The target is an Htaa domain-containing protein from an unclassified Sphingomonas, and the sequence given may be a single domain of it.

Target sequence: MSEEEGFPGLGWPIRGSFARYVGSLPDGRAALDGAIVASRLCGLVFRLADMGGFDAASGSGVLKFGGRIGFTGHFGMLRLDIAEPWLLIESGAGMLSIAGRSGAEGQDRFDLAAFRIVWSDAAHMEGQGEALALTARGAALFGGAYAEGAELDPFILRLAQ

Starting minibinder: GVLFINFYRRKDGDKLYLRAEGFFISDRNPGKKELVEELRVIFPANDEERKYRSFKQYVLFLAENYVESKFGEDFDVEIKEYN

Predicted complex (target, then binder):
């Protein structure tokens, strides 16, 4: 499997320990949909969908990624759905949001985790997200498995082919 | 300290629920139970024993992660099923 498969994109395993736990369950399932792939580099890659709101000179703005992964287990008691992660980045810090279930509003998103970003190049085309910390709403998404402020796995950001 | 999880089944009308309630007892104040709202878990179910065992496994997984995120991997917090 190519280390670059799925890039340009967001290489993000979300939290590998959670995925391994689900994989250990007799009824554990992970369902992938859209522009998400498995990668040897990071396990999961959400393909770059849009960077029109991103200012490469400053390394700030909005980066949008596509794809979905859904986890289930324990007779449906365990559920986690991560879809269409977006990064809002300003001054080396950011918020990772995901698509929520739309009600009447149609474009429901919620903030999942705060992070710091470290760029590996002056052009802001490659970097790593670190110190990911769950928001209160993000912790609730994990069904109470992790508290507010709990750390998620770092991500790899590659915007150039 | 010790984090206890009390597991039980409860009927409410004609429905059966699997329930878990977590509480913490610190070494400094062993007479006081501190309820842990994050570990109050309720699921509707049938009277199938394997589903109840799966429920316990899931809640213990939640408890382990709660302890890790709240206290770190500190060896002085033990998780036990409450008898």
């Amino acid at each position: 499997m190519s280390e670059e498969e799925g890039f340009p994109g967001l290489g993000w395993p979300i939290r590998g320990s959670f995925a391994r736990y689900v994989g250990s369950l007799p009824d554990g399932r992970a369902a992938l949909d859209g522009a998400i792939v498995a990668s040897r580099l990071c396990g999961l890659v959400f393909r770059l969908a849009d960077m029109g709101g991103f200012d490469a000179a400053s390394g700030s703005g909005v980066l949008k990624f596509g794809g979905r992964i859904g986890f289930t287990g324990h007779f449906g008691m365990l559920r986690l759905d991560i879809a269409e992660p977006w990064l809002l980045i300003e001054s080396g810090a950011g918020m990772l949001s995901i698509a929520g279930r739309s009600g009447a509003e149609g474009q429901d998103r919620f903030d999942l985790a705060a992070f710091r970003i470290v760029w590996s190049d002056a052009a802001h085309m490659e970097g790593q997200g670190e110190a990911l910390a769950l928001t209160a709403r993000g912790a609730a998404l994990f069904g109470g498995a992790y508290a507010e402020g709990a750390e998620l796995d770092p991500f790899i950001l590659r915007l150039a082919q | 300290g010790v984090l206890f999880i009390n597991f039980y089944r409860r009927k409410d009308g004609d429905k059966l629920y699997l329930r878990a309630e977590g509480f913490f007892i610190s070494d400094r104040n062993p007479g006081k139970k501190e309820l842990v709202e994050e570990l109050r878990v309720i699921f509707p179910a049938n009277d199938e024993e394997r589903k109840y065992r799966s429920f316990k496994q899931y809640v213990l997984f939640l408890a382990e992660n709660y302890v890790e995120s709240k206290f770190g991997e500190d060896f002085d917090v033990e998780i036990k099923e409450y008898n």

All structures and changes in binding described here are computed predictions, not measurements.

The first variant carries Y58→N. In the starting design, Y58 projects from the binder's first helix and rests against H74, M77 and L78 of the target. The mutation is predicted to weaken binding severely, and the starting design remains the current lead. No reliable arrangement of the complex emerges, so there are no new contacts to inspect. A likely reason is that the short, polar asparagine cannot replace a broad ring lying across the greasy side chains of methionine and leucine.

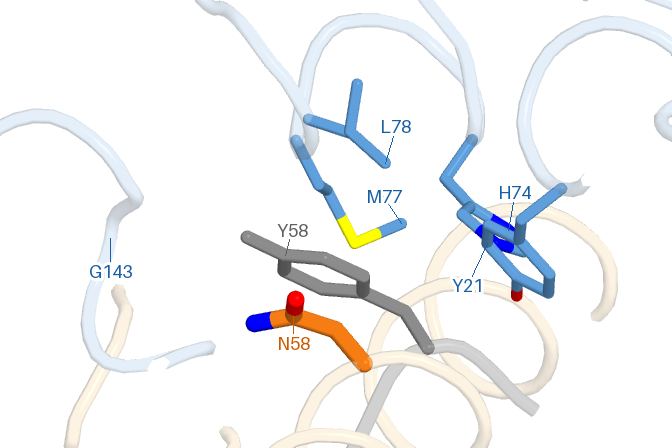
Y58→N laid onto the earlier design's pose near target Y21, H74, M77, L78 and G143, with the old side chain in gray, the new one in orange and target residues in blue. Only one of the repeated predictions is pictured each time, with dashes for its possible hydrogen bonds; only those that persist from model to model count as bonds in the text.

The mutation F55→V falls one turn earlier on the same helix, where the phenylalanine touches target M77. By the score, the variant is far inferior to the current lead, and its position on the target is uncertain. Valine is still hydrophobic, but it is smaller and branches at the β-carbon, which suits a helix poorly. Methionine often associates with aromatic rings, and valine probably offers M77 neither the reach nor the flat face of phenylalanine.

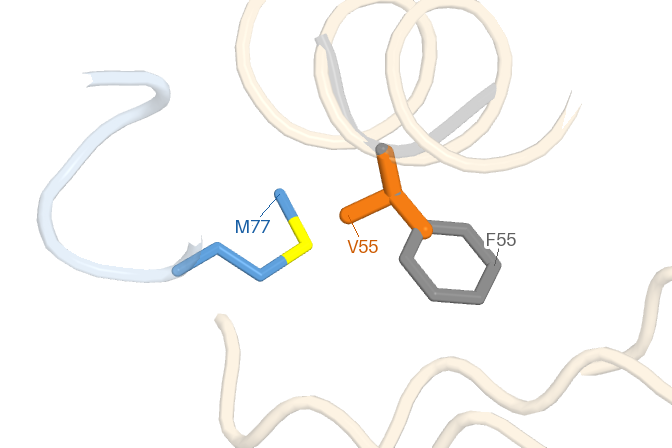
F55→V beside target M77.

Farther along the helix, N65→D alters an asparagine that lies against target A145 and Y146. This is predicted to destabilize the complex greatly, leaving no dependable model of the bound state. Aspartate is almost the same size as asparagine, so the likely cause is chemical. It brings a negative charge and gives up the amide's ability to donate hydrogen bonds, and that charge may be costly to shield from water against an alanine and a tyrosine.

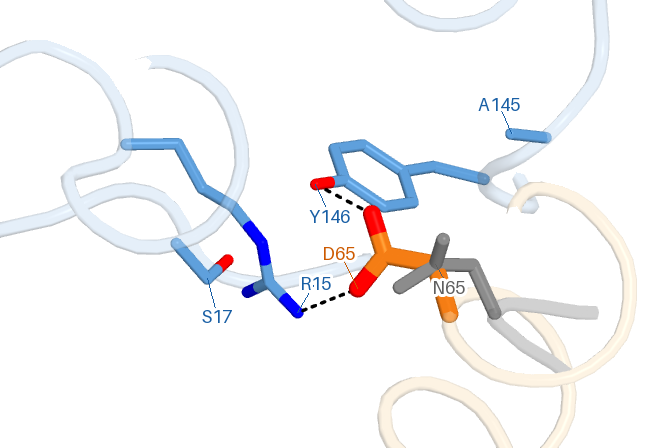
N65→D with target R15, S17, A145 and Y146.

With N65→V, the same neighbor of target A145 and Y146 becomes a small hydrophobic residue. The variant is inferior by the score and is set aside. Valine still touches both target residues, while binder F61 loses its contact with target F18. Keeping the same partners evidently does not guarantee the same fit, and the branched side chain may slightly shift the way the helix sits.

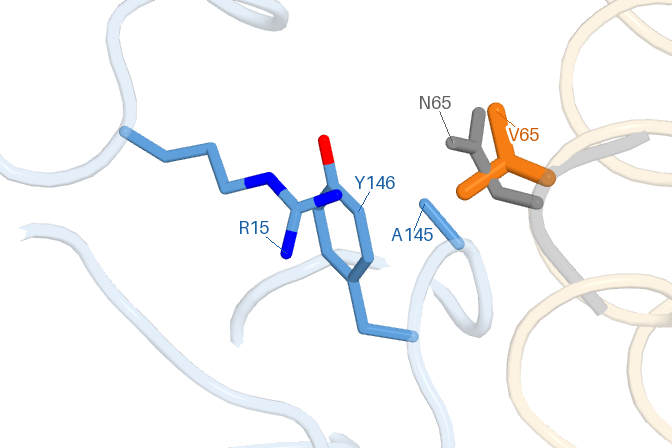
N65→V with target R15, A145 and Y146.

Next, F55→I puts isoleucine in place of the ring that meets target M77. Binding is predicted to weaken sharply, and again the binder cannot be placed with any certainty. Isoleucine is larger than valine and strongly hydrophobic, but shares its β-branching and lack of a ring. Together the two variants suggest that position 55 depends on the shape of the side chain as well as its hydrophobicity.

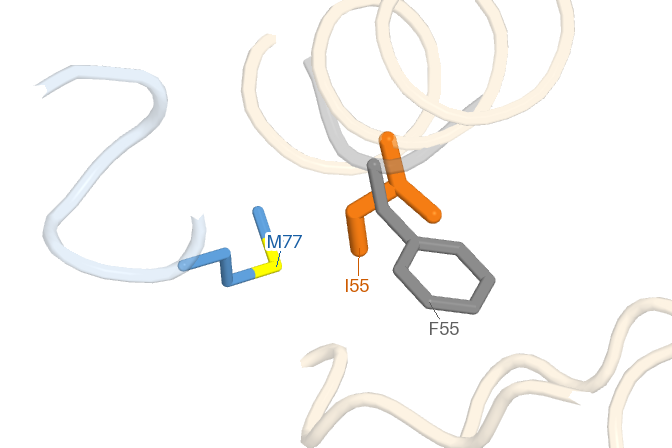
F55→I beside target M77.

The mutation R40→S lies in the binder's third strand, where the arginine makes no lasting contact with the target. It is predicted to strengthen binding, and this variant becomes the current lead. The serine has no lasting target contact either, so the contacts do not explain the gain. Removing a long, positively charged side chain might influence the binder's own conformation or its overall charge, but this is conjecture.

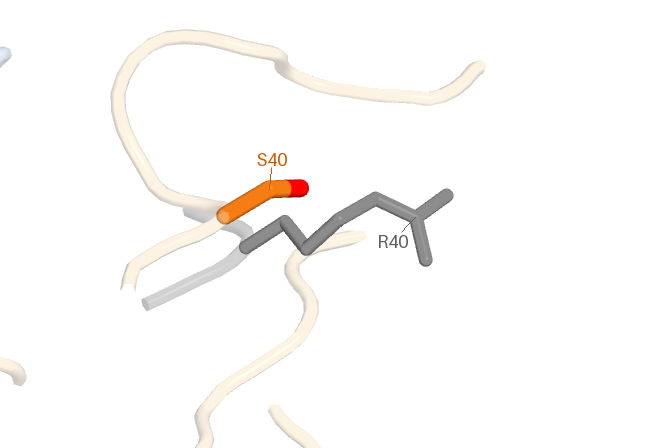
R40→S, with no target residue close enough to be drawn.

On the new lead, S54→I replaces a helix serine that touches target F75 and forms both backbone and side-chain hydrogen bonds with target H74. The change is predicted to destabilize the complex and is not kept. Isoleucine touches H74 and F75, but the hydrogen bonds are gone. Elsewhere, binder V41 gains contact with target M77, binder F43 with target F75 and binder Q57 with target H74, while binder K51 parts from M77. The added nonpolar contact apparently fails to repay the loss of a small hydroxyl group that bonds directly to the target loop.

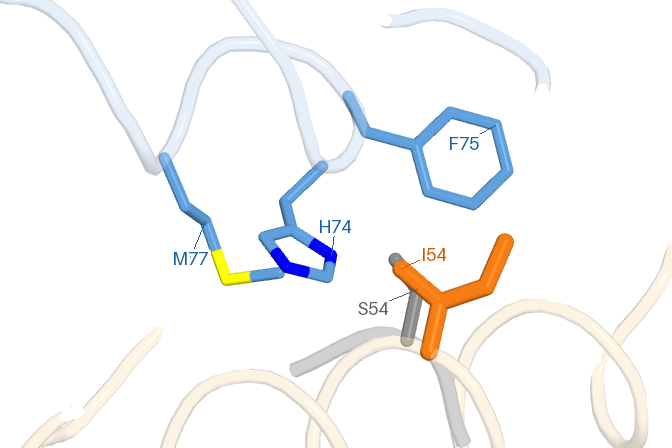
S54→I with target H74, F75 and M77.

The mutation Y58→P returns to the tyrosine that spans target H74, M77 and L78. The resulting variant is far inferior by the score, and no trustworthy bound structure is obtained. Proline lacks a backbone amide hydrogen and tends to kink a helix when placed in its middle. Since asparagine also fares badly here, the loss of the large ring is probably the common cause, with helix distortion a possible further cost.

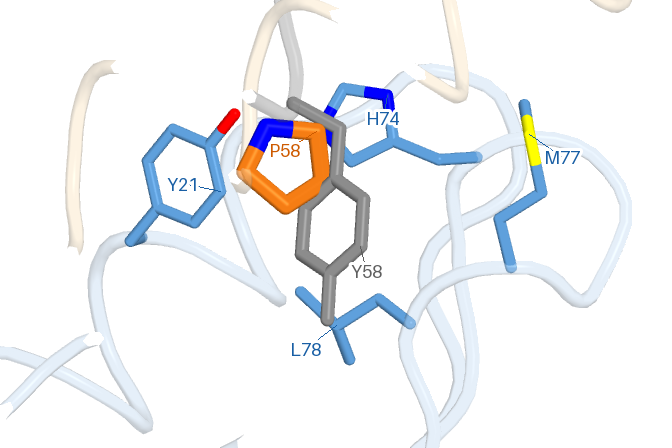
Y58→P laid onto the earlier design's pose near target Y21, H74, M77 and L78.

Toward the end of the helix, E68→Y exchanges a glutamate that has no persistent target contact for an aromatic residue. Predicted binding is essentially unchanged, and the current lead stands. The tyrosine only grazes target R15, and binder Q57 picks up contact with target H74. An aromatic ring can stack favorably against arginine, but at this margin of the interface the two probably overlap too little to matter.

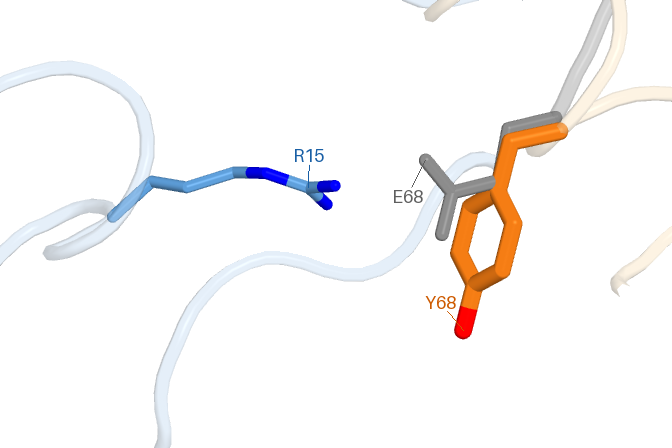
E68→Y near target R15.

The mutation F61→Y adds a hydroxyl to a helix residue whose ring meets target F18 and Y21. The score puts the variant about level with the current lead, and it is not adopted. Tyrosine keeps the contact with Y21 but not the one with F18. This part of the target appears to accept either ring, perhaps because the aromatic contact with Y21 survives and the hydroxyl can be accommodated.

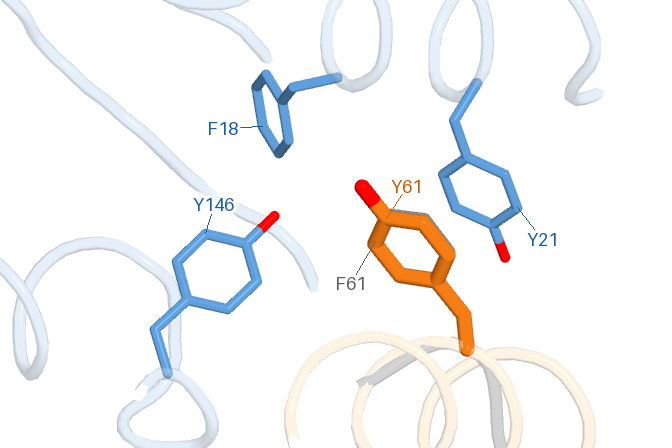
F61→Y with target F18, Y21 and Y146.

Near the beginning of the helix, E48→A trims a glutamate that just brushes target F75. This mutation is predicted to strengthen binding greatly, and the current lead now carries R40→S + E48→A. The alanine has no sustained contact with the target. Instead, binder V41 reaches target M77, binder F43 reaches target F75 and binder Q57 reaches target H74, while binder K51 loses M77.

Removing a charged group beside the hydrophobic F75 may let the target loop settle against the binder's third strand, and alanine also favors helix formation. The same contact changes appear with S54→I, however, so they cannot account for the gain on their own. Here they plausibly help because the hydrogen bonds of binder S54 are preserved.

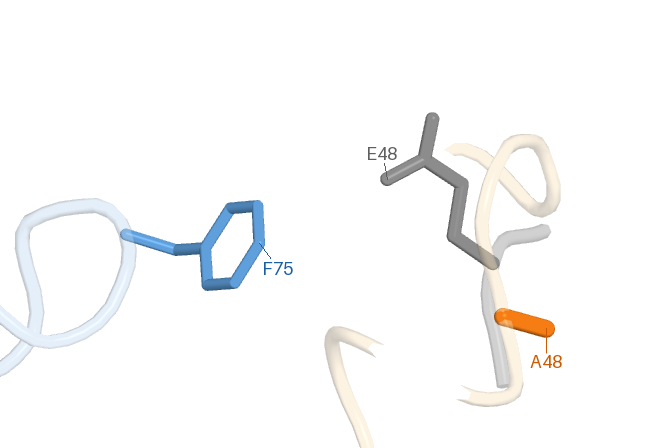
E48→A near target F75.

The mutation Q57→H alters the helix glutamine that now lies against target H74. A large destabilization of the complex is predicted, so the glutamine stays. Histidine still touches H74, and binder S69 gains contact with target Y146. However, binder V41, F43 and F61 lose their contacts with target M77, F75 and A145, respectively. The rigid ring may fit less easily than the flexible glutamine, tilting the binder enough to loosen hydrophobic packing on both sides.

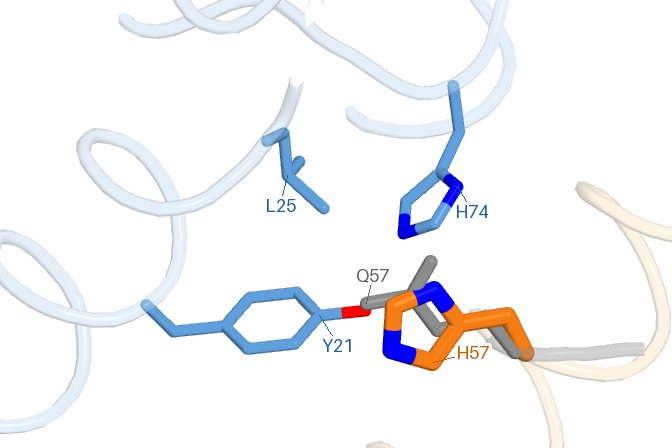
Q57→H with target Y21, L25 and H74.

In F55→Y, the phenylalanine against target M77 receives a hydroxyl group. The variant proves far inferior by the score. Tyrosine touches both M77 and F75 of the target, but binder V41 separates from M77, binder F43 from F75 and binder F61 from target A145. The hydroxyl probably crowds this hydrophobic cluster or sits there without a polar partner. Taken with the valine and isoleucine variants, this points to a site closely matched to phenylalanine, in contrast to position 61, where the same exchange is tolerated.

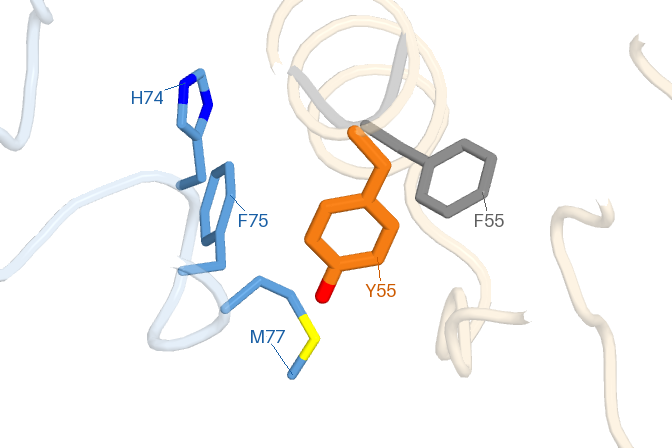
F55→Y with target H74, F75 and M77.

The mutation N65→F places a large ring where asparagine meets target A145 and Y146. It is predicted to weaken binding, and the current lead is retained. Phenylalanine touches the same target residues, with no change in contacts elsewhere to explain the decline. Because valine, phenylalanine and aspartate all fall short, the site seems to prefer a compact side chain that is polar but uncharged.

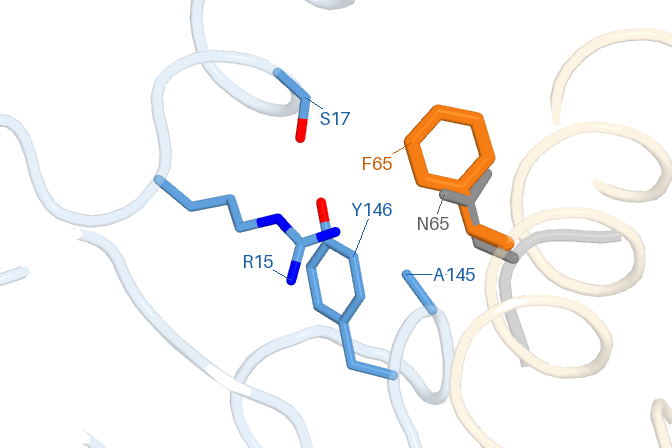
N65→F with target R15, S17, A145 and Y146.

The mutation S40→R restores the original arginine in the third strand, replacing a serine with no stable target contact and leaving E48→A in place. Predicted binding weakens substantially, so the serine is kept. Arginine again makes no lasting contact, yet binder V41, F43 and F61 lose their contacts with target M77, F75 and A145, respectively. Position 40 therefore seems to act indirectly, perhaps by affecting how the strand presents its neighbors V41 and F43. Serine is favored over arginine both with and without the alanine at position 48.

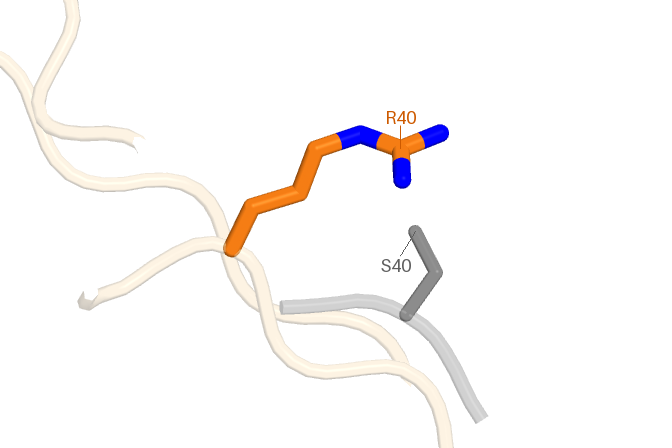
S40→R with the old binder laid onto the new pose and no target residue close enough to be drawn.

The best design overall carries R40→S + E48→A. It is far superior to the starting design by the score, and its interface is predicted with confidence.

Final minibinder: GVLFINFYRRKDGDKLYLRAEGFFISDRNPGKKELVEELSVIFPANDAERKYRSFKQYVLFLAENYVESKFGEDFDVEIKEYN

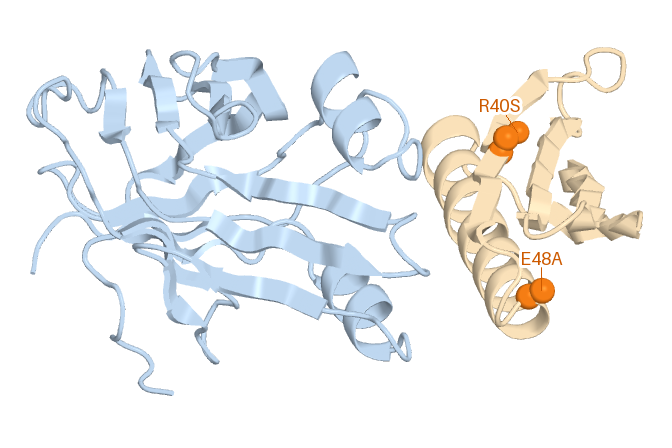
The whole final complex, with the target in pale blue, the binder in pale orange and the side chains of R40→S + E48→A as orange spheres.

The predictions favor a binder that covers the target's H74, F75, M77 and L78 with closely fitted side chains from one helix and a nearby strand. Binder F55 and Y58 are central, with phenylalanine preferred at 55 even over tyrosine, and a large ring apparently needed at 58. Binder V41 and F43 add hydrophobic contact with M77 and F75, and binder R50 and K51 flank F75. Against target H74, the preference is for a small hydrogen-bonding serine at 54 and a flexible glutamine at 57.

Farther along the helix, either phenylalanine or tyrosine at 61 suits the aromatic patch around target Y21, and the neutral amide of binder N65 suits target A145 and Y146. The modelled interface also has binder L62 against target G143 and A145, binder Y66 and S69 hydrogen-bonded to the backbones of target A145 and A147, respectively, and binder K70 beside A147, although none of these binder positions is varied here.

At the margins, the predictions favor the small residues serine at 40 and alanine at 48 over the original charged ones, even though neither keeps a contact with the target. They disfavor β-branched replacements at 54 and 55, an added hydroxyl at 55, histidine at 57, asparagine or proline at 58, and a negative charge or hydrophobic substitute at 65.